# Antibody changes at the surface of a YCII-related protein

The surface this antibody covers is made of a loop running into a helix, a neighbouring patch of strands and a second helical segment. It belongs to a YCII-related domain-containing protein from Caulobacteraceae, and it mixes nonpolar side chains with acidic ones.

Target sequence: MADFIYLMHEAEPADPAVWEAYINGLNEKGVLRGGSAIGKGVCLRKDGAAPPISHHIVGYLRIEVADMAAAQALLASNPVYEAGGVIEVRELPRAIGPAQD

Starting antibody Fv: VH: EVQLVQSGAEVKKPGASVKVSCKASGYNFKLHSMHWVRQAPGQGLEWIGYIAPLIGLTTYARKFQGRVTMTADTSTSTVYMELSSLRSEDTAVYYCARYTAYRSDGKDYWGQGTLVTVSS VL: DVQVTQSPSSLSASVGDRVTITCRSSQSVQFFFGYKGLSWYLHKPGKAPQLLIYEVSKRASGVPDRFSGSGSGTDFTLTISSLQPEDFATYYCQQSASAGYTFGQGTKVEIK

The two are predicted to dock like this:
């Protein structure tokens, strides 16, 4: 099993009922590990000006599945994906603890 | 411009079925759920259910479970609501509605209503 | 199913009065981080319901600013700051955050 993040890029606004159906489906499969809308924020740099936030990223979902192919298959019925928007699917590598033996 | 146009009034006998249509235009039909709401004379608003055409998902209020069926035809952008085993208390105006989307203009769209009369 | 209860079931008021209607949901209306599925509708006989407030406190397009919504958790309020002649109607809250949508029983606002 591996951890993945879906970064939803800005797309046509979605019906809450379509989101409910998608989220409930992921929960029924037991693969959803977290998620949130992503809103306002700042980029900070210790010294000097920082770039603007990545305004195009509007939400995320965390998924635990066997591999990237399985993560991609779960995009079926995702409201952003089905609206023709972009889902950035990234693996979240599992760390082996820093102090082993 | 978003429009929802419903089929015309129906008169039915107890025990029969009725099928009301709602034709949508002016938006991406597949991406939005369609809800059905009714109001019987002298009664409040009553939510019947919705269909999400994208995945064919239907959800019905418990009161209507087993008597209502909703279908969608994406090729004609039309939703159908069929109510069976009609009773006199099913006499009502039936509305289809597309509710406001998350992070949108805050605008609902409602059909003109369809009067269904159930009488002996 | 989620139960939604309005109070009062009816009230009498005069033009210019401040009117407050409450709505209680049996479950939280919070869904999908930050979305709050609670709306208020105005309904007059022979017309389709009119959306007034969505997501607890957001005013729908074209709705006058005398209408406001508030609340959190399971308890919500519609306020009409100065009642106008066109505001005599029945008001409904609706939850839309989980397994089916539910209207409250309605609150009839009548002229005194």
């Amino acid at each position: 099993m591996a951890d993945f993040i879906y970064l939803m890029h800005e797309a046509e606004p979605a019906d809450p009922a379509v989101w409910e159906a998608y989220i409930n489906g992921l929960n029924e499969k037991g693969v959803l590990r977290g998620g949130s809308a992503i809103g306002k924020g700042v980029c900070l740099r210790k010294d000097g000006a920082a770039p603007p936030i990545s305004h195009h990223i509007v939400g995320y979902l965390r998924i635990e599945v066997a591999d990237m192919a399985a993560a991609q298959a779960l995009l079926a019925s995702n409201p952003v994906y089905e609206a023709g928007g972009v889902i950035e699917v990234r693996e979240l590598p599992r760390a082996i603890g820093p102090a082993q033996d | 411009e978003v429009q929802l146009v419903q089929s015309g009034a129906e008169v039915k006998k107890p025990g029969a079925s009725v099928k009301v249509s709602c034709k949508a235009s002016g938006y991406n039909f597949k991406l939005h759920s369609m809800h059905w709401v009714r109001q019987a004379p002298g009664q409040g608003l009553e939510w019947i259910g919705y269909i999400a055409p994208l995945i064919g998902l239907t959800t019905y209020a418990r009161k209507f479970q087993g008597r209502v069926t909703m279908t969608a035809d994406t090729s004609t952008s039309t939703v159908y609501m069929e109510l069976s085993s009609l009773r006199s208390e099913d006499t009502a105006v039936y509305y289809c509605a597309r509710y406001t989307a998350y992070r949108s203009d805050g605008k609902d769209y409602w059909g003109q209503g369809t009067l269904v009369t159930v009488s002996s | 199913d989620v139960q939604v209860t309005q109070s009062p079931s009816s009230l009498s008021a005069s033009v210019g009065d401040r009117v407050t209607i409450t709505c209680r949901s049996s479950q939280s209306v919070q869904f999908f981080f930050g979305y709050k599925g609670l709306s208020w509708y105005l309904h007059k006989p022979g017309k389709a319901p009119q959306l007034l407030i969505y997501e607890v406190s957001k005013r729908a397009s074209g709705v006058p600013d005398r209408f406001s919504g508030s609340g959190s958790g399971t308890d919500f309020t519609l306020t009409i700051s100065s009642l106008q002649p066109e505001d005599f109607a029945t008001y409904y809250c609706q939850q839309s955050a989980s397994a089916g949508y539910t209207f409250g029983q309605g609150t009839k606002v009548e002229i005194k």

HC and LC mark the antibody's heavy and light chains, each numbered sequentially rather than by an antibody scheme. Residues without a chain label belong to the target. Each round alters the template, meaning the best design so far. All structures and outcomes here come from a structure prediction model, and none has been tested experimentally.

## Round 1: HC L31Y and LC S98R

With HC L31Y and LC S98R, predicted affinity stays about the same, and the starting design remains the template. HC Leu31 rests against Glu82 and Ala83, whereas tyrosine meets Glu12 and Ala83 and hydrogen bonds to the latter's backbone. LC Arg98, like the serine before it, only grazes Glu20 despite its complementary charge.

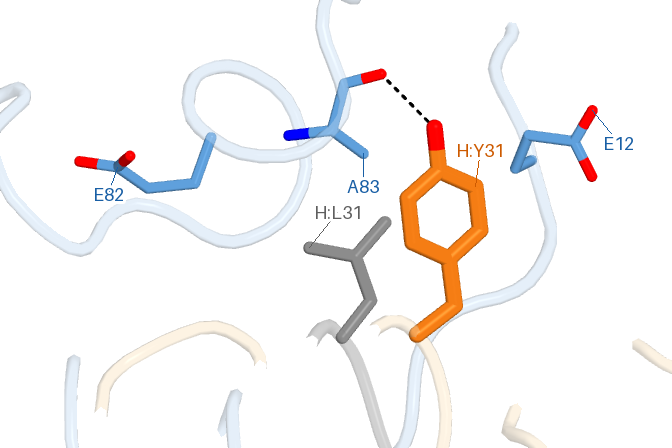
HC L31Y near Glu12, Glu82 and Ala83, with the old side chain gray, the new one orange and target residues blue. Throughout, dashed lines are the polar contacts of just the one model drawn; only those that persist from model to model count as bonds in the text.

## Round 2: HC S33G and LC G34D

HC S33G and LC G34D make the modelled interaction much stronger, and both enter the template. In CDR-H1, glycine gives up serine's side-chain hydrogen bond to Asp15 but keeps the backbone one. Nearby, HC Leu31 trades Glu82 for Glu12, and HC His32 gains a hydrogen bond to Glu12. Glycine may let the loop settle better, although LC Asp34, which brushes Ala37, could also contribute.

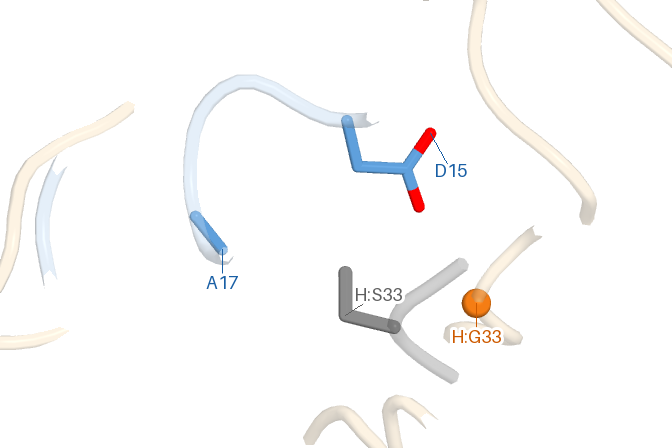
HC S33G beside Asp15 and Ala17.

## Round 3: HC Y102F and LC F31N

Predicted affinity decreases sharply with HC Y102F and LC F31N. In CDR-H3, phenylalanine keeps tyrosine's backbone bond to Ala14 and its contact with Trp19, and adds Pro16. LC Asn31 scarcely reaches Glu20, where the old ring lay, and LC Ser98 loses its backbone bond to that glutamate. The missing tyrosine hydroxyl may matter, but the changes cannot be separated.

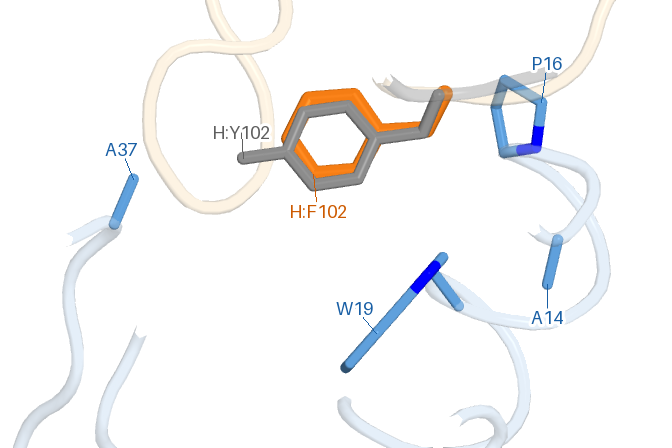
HC Y102F among Ala14, Pro16, Trp19 and Ala37.

## Round 4: HC A101S and HC R103L

The variant with HC A101S and HC R103L underperforms badly in silico. Serine sits against Pro13 and Ala14 as alanine does, possibly putting a hydroxyl in an unsuitably nonpolar spot. Of arginine's light contacts with Pro13, Ala37, Ile38 and Val58, leucine retains only the first.

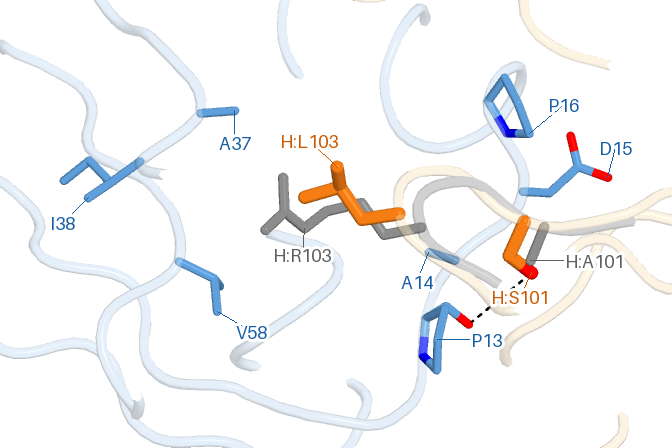
HC A101S and HC R103L, with Pro13, Ala14, Ala37 and Val58.

## Round 5: LC F31G and LC G100P

LC F31G and LC G100P increase predicted affinity and are carried forward. Removing the ring sacrifices its contact with Glu20, and neither new residue steadily touches the target. Meanwhile, HC Leu31 gains a backbone-to-backbone hydrogen bond with Asp15, and HC Arg103 bonds to the backbone of Val58. The benefit may be indirect, through a more flexible CDR-L1 or a stiffer CDR-L3.

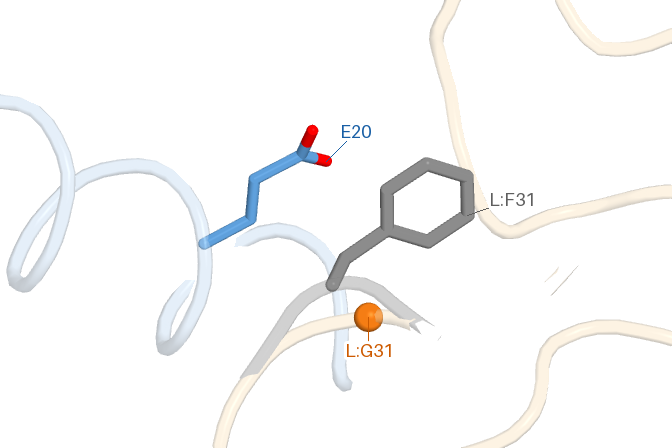
LC F31G next to Glu20.

## Round 6: HC R103G and LC A99G

After HC R103G and LC A99G, the modelled interaction is essentially unchanged, so the template stands. Arginine's bond to the Val58 backbone disappears, while LC Gly99 forms a backbone bond to Glu20, which alanine only skims. Either these effects offset each other or neither bond matters much.

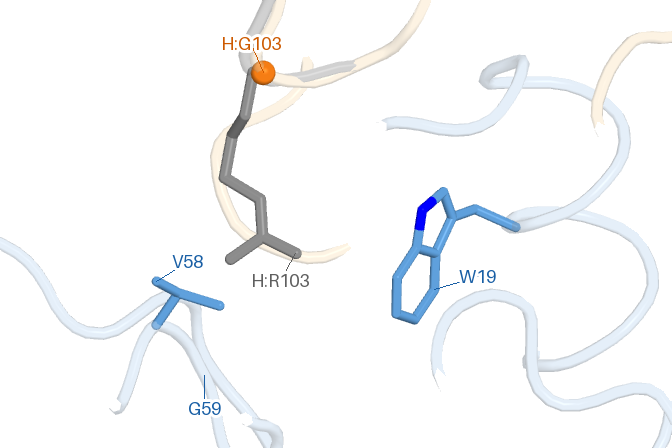
HC R103G with Trp19, Val58 and Gly59.

## Round 7: LC F32Y and LC Y35W

The modelled interaction gets much weaker with LC F32Y and LC Y35W. LC Phe32 lies on Pro16 and Trp19, but tyrosine shifts along the helix to Glu20 and Ile23 and hydrogen bonds to Asn24. LC Trp35 keeps the existing contact with Pro16. The new polar bond may be a poor exchange for nonpolar packing, or the larger tryptophan may crowd the loop.

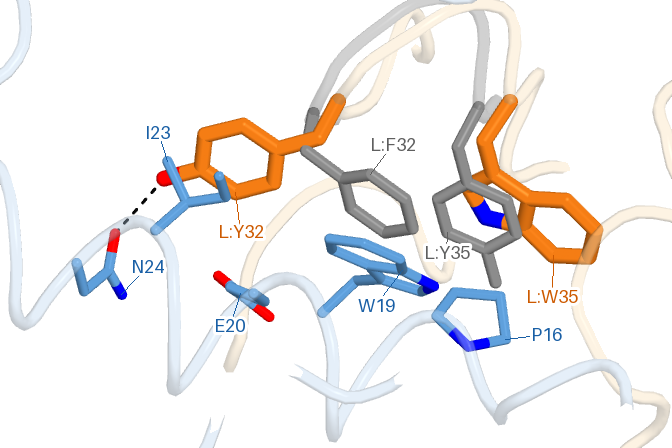
LC F32Y and LC Y35W alongside Pro16, Trp19, Glu20, Ile23 and Asn24.

## Round 8: HC Y102W and HC S104V

Together, HC Y102W and HC S104V underperform the template in silico. Tryptophan preserves the Ala14 backbone bond and the Trp19 contact while spreading onto Pro16 and Ala37. Valine takes serine's place against Pro13. The interface looks fuller, so the contacts do not explain the decline.

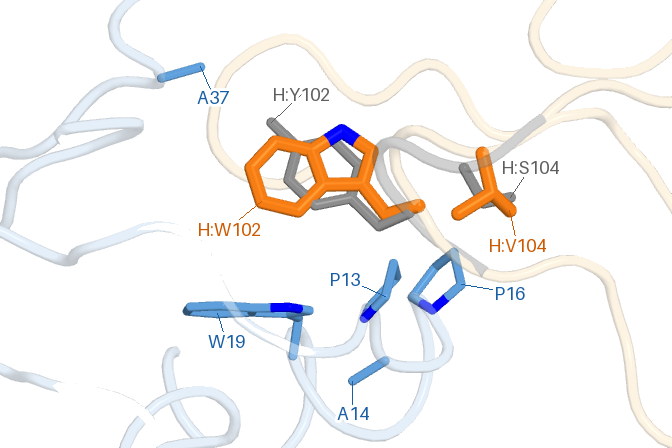
HC Y102W and HC S104V near Pro13, Ala14, Pro16, Trp19 and Ala37.

## Round 9: HC A52L and HC A101F

A large decrease in predicted affinity follows HC A52L and HC A101F. Leucine reaches Ala17 and Val18, where alanine only grazes Val18. HC Phe101 stays on Pro13 and Ala14, but HC Leu31 and HC His35 lose their hydrogen bonds to Asp15. One possibility is that the bulky ring pushes this target loop out of position.

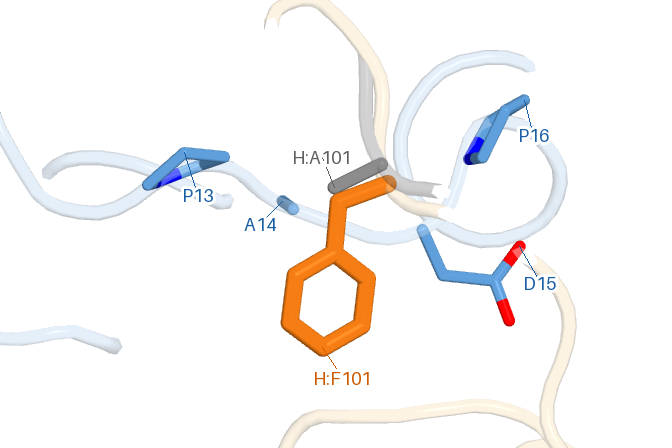
HC A101F beside Pro13, Ala14, Asp15 and Pro16.

## Round 10: HC T100F and HC Y102V

HC T100F and HC Y102V leave the modelled interaction far weaker. Phenylalanine presses on Pro16, which threonine hardly meets, and valine keeps the Ala14 bond while touching Pro16 and Trp19. However, the bonds from HC Leu31 to Asp15 and from HC Arg103 to Val58 vanish, suggesting that reshaping CDR-H3 disturbs its surroundings.

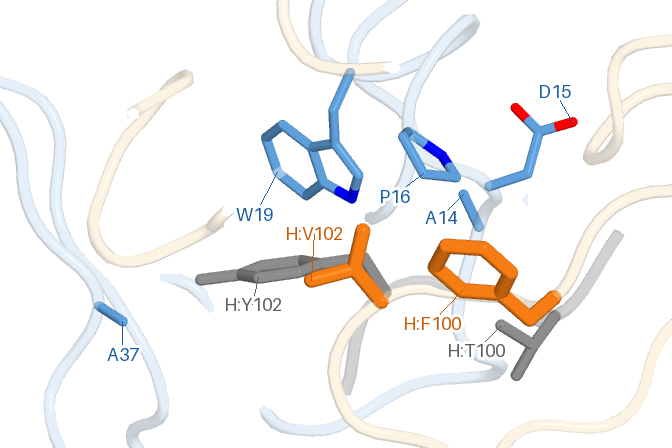
HC T100F and HC Y102V with Ala14, Asp15, Pro16 and Trp19.

## Round 11: LC F32W and LC A99R

With LC F32W and LC A99R, predicted affinity decreases. Tryptophan extends phenylalanine's coverage of Pro16 and Trp19 to Glu20 and Ile23, and arginine turns a faint contact with Glu20 into a salt bridge. HC His35 loses its bond to Asp15, which may outweigh these gains, since salt bridges at a surface often add little.

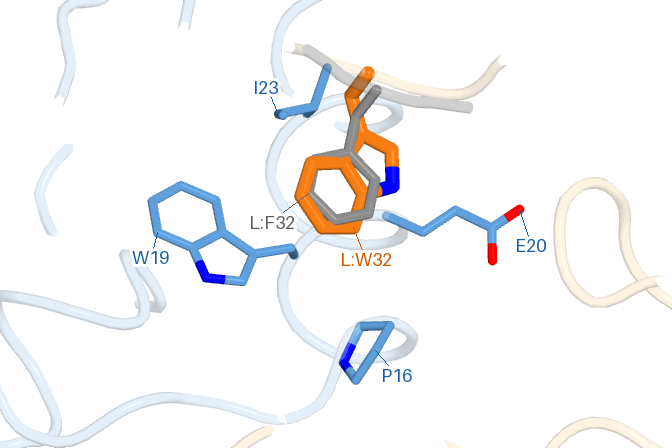
LC F32W against Pro16, Trp19, Glu20 and Ile23.

## Round 12: HC R103M and LC F33T

The combination of HC R103M and LC F33T underperforms by a wide margin in silico. LC Phe33 spans helix and strands, touching Met8, Trp19, Gly35, Ser36 and Leu61, while threonine reaches only Gly35. Methionine exchanges arginine's hydrogen bond for packing against Trp19, Ala37 and Val58. Vacating the ring's largely nonpolar site is plausibly the greater cost.

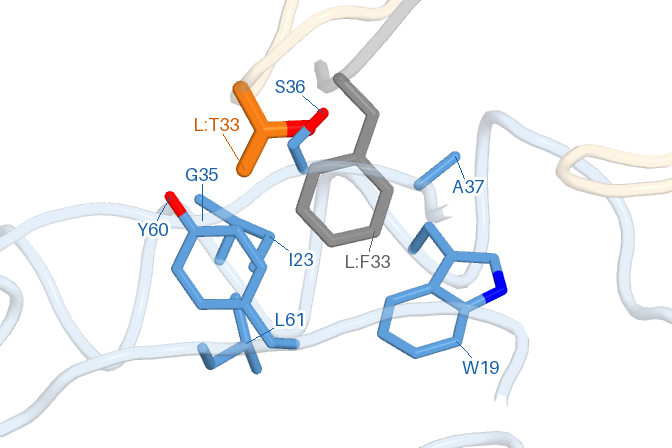
LC F33T with Trp19, Gly35, Ser36 and Leu61.

## Round 13: HC Y102F and LC F32L

Predicted affinity decreases steeply with HC Y102F and LC F32L. HC Phe102 holds the Ala14 backbone bond but leaves Trp19. LC Leu32 keeps Trp19 while moving from Pro16 to Glu20 and Ile23, and HC His35 loses its Asp15 bond. Both changes are conservative, which suggests that this region needs a precise fit as well as hydrophobicity.

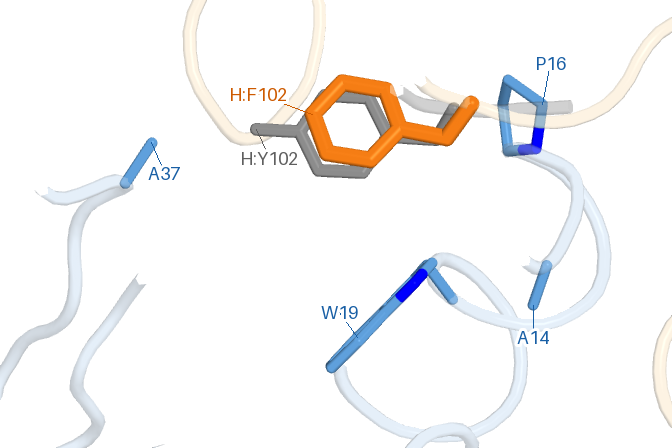
HC Y102F shown with Ala14, Pro16, Trp19 and Ala37.

## Round 14: HC L31W and HC Y99K

HC L31W with HC Y99K performs about level in silico, and neither is kept. Tryptophan lies on Glu82 and Ala83, giving up leucine's links to Glu12 and Asp15, and lysine loses tyrosine's faint contact with Asp15. HC Gly33 also loses its Asp15 bond. New hydrogen bonds from HC Tyr50 to Ala17 and from LC Ala99 to Glu20 may compensate.

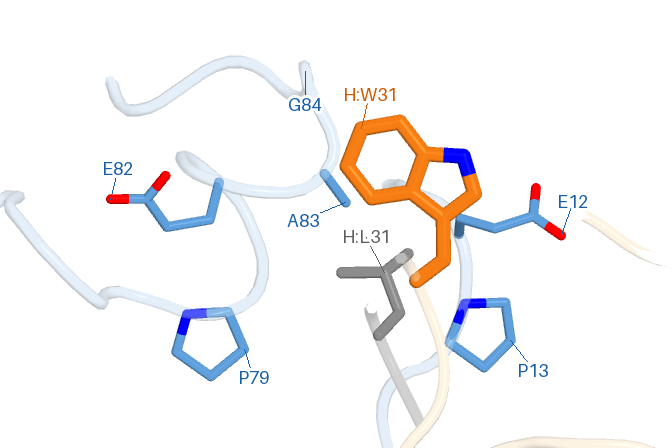
HC L31W near Glu12, Glu82 and Ala83.

## Round 15: HC Y102W and HC R103S

The modelled interaction gets weaker with HC Y102W and HC R103S. Tryptophan again adds Pro16 and Ala37, serine loses arginine's bond to Val58, and HC Leu31 loses its backbone bond to Asp15. Because glycine is tolerated at HC position 103 in round 6, the tryptophan is the likelier cause, though it is not tested alone.

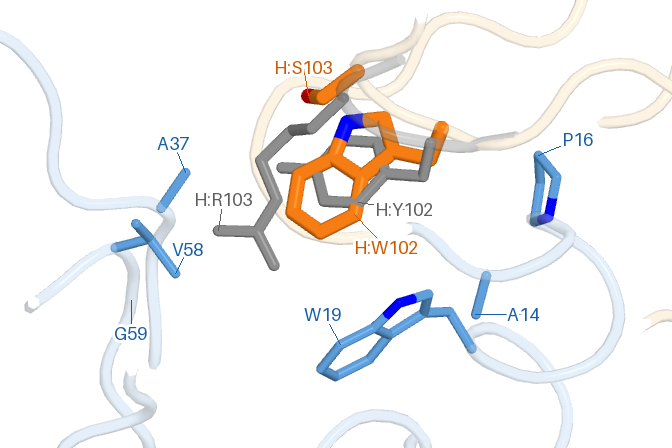
HC Y102W and HC R103S among Ala14, Pro16, Trp19, Ala37 and Val58.

## Round 16: HC I55L and LC D34G

HC I55L and LC D34G greatly decrease predicted affinity. Leucine meets Ser77 just as isoleucine does, and glycine loses only a glancing contact with Ala37, so the contacts offer little explanation. LC D34G undoes part of round 2, hinting that aspartate helps shape CDR-L1, but leucine's different branching could matter too.

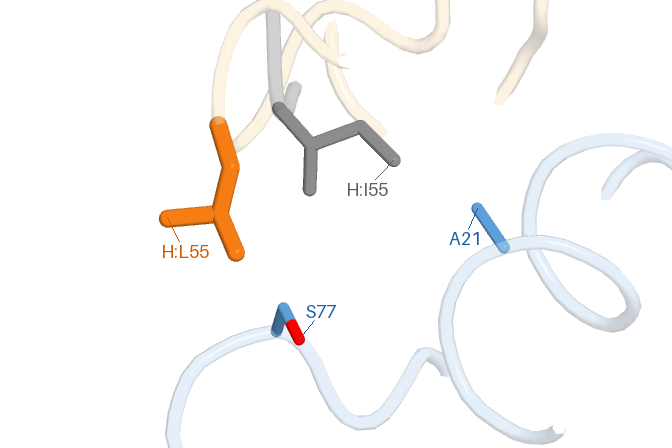
HC I55L with Ala21 and Ser77.

## Round 17: HC A52I and HC S104G

The variant with HC A52I and HC S104G outperforms the template in silico and replaces it. In CDR-H2, isoleucine settles onto Ala17 and Val18, a nonpolar patch that alanine hardly reaches. Glycine eases away from Pro13, while HC Leu31, HC His32 and HC Tyr102 gain contacts with Ala14, Asp15 and Pro16, respectively. Leucine covers the same patch in round 9, so the difference may lie in side-chain shape or in the accompanying changes.

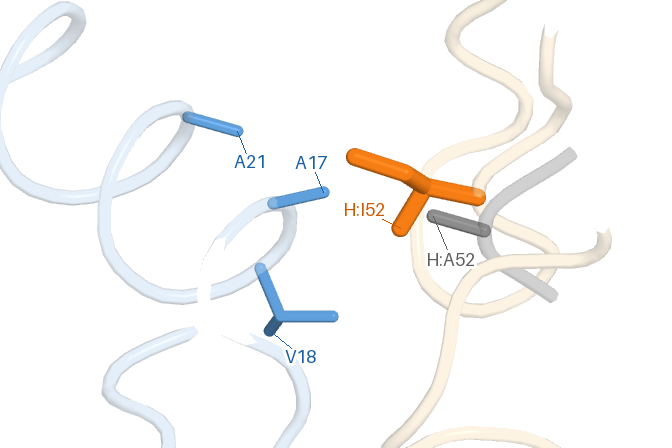
HC A52I beside Ala17, Val18 and Ala21.

## Round 18: HC G33K and LC F33Y

With HC G33K and LC F33Y, the design underperforms severely in silico. It cannot be placed reliably on the target, so its contacts are unknown. Lysine may crowd the spot where HC Gly33 bonds to Asp15, and tyrosine may force a hydroxyl into the nonpolar site of LC Phe33.

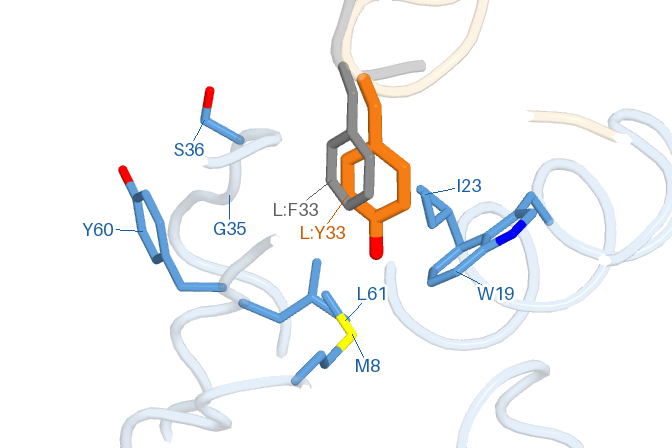
LC F33Y laid onto the template's pose, near Met8, Trp19, Ile23 and Leu61.

## The resulting design and what the target wants

The best design comes from round 17 and has far higher predicted affinity than the start. It carries HC S33G, A52I and S104G, together with LC F31G, G34D and G100P.

Final sequences: VH: EVQLVQSGAEVKKPGASVKVSCKASGYNFKLHGMHWVRQAPGQGLEWIGYIIPLIGLTTYARKFQGRVTMTADTSTSTVYMELSSLRSEDTAVYYCARYTAYRGDGKDYWGQGTLVTVSS VL: DVQVTQSPSSLSASVGDRVTITCRSSQSVQGFFDYKGLSWYLHKPGKAPQLLIYEVSKRASGVPDRFSGSGSGTDFTLTISSLQPEDFATYYCQQSASAPYTFGQGTKVEIK

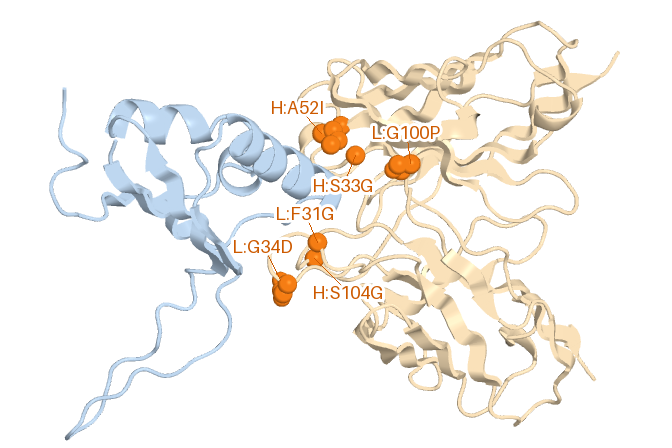
The whole final complex, with the target pale blue, the binder pale orange and side chains that differ from the start as orange spheres.

Every round pairs changes, so preferences at single positions are inferences. Along the Glu12 to Asp15 loop, the predictions favor a close approach: small HC Gly33 and HC Ala101, backbone hydrogen bonds from HC Leu31, HC Gly33 and HC Tyr102, and a side-chain bond from HC His35.

On the helix and strands, they favor well-fitted nonpolar and aromatic groups. HC Ile52 covers Ala17 and Val18, while HC Tyr102 and LC Phe32 cover Pro16 and Trp19, with LC Tyr35 also on Pro16. LC Phe33 fills the site between Trp19 and Leu61. Around these contacts, the favored designs carry LC Gly31, LC Asp34, LC Pro100 and HC Gly104, perhaps for loop shape.

The predictions argue against replacing HC Tyr102, LC Phe32 or LC Phe33, even with similar residues, and against adding bulk or polarity at HC positions 33 and 101. A larger ring or a new salt bridge is no assurance of higher predicted affinity, particularly when the hydrogen bonds around Asp15 are disturbed.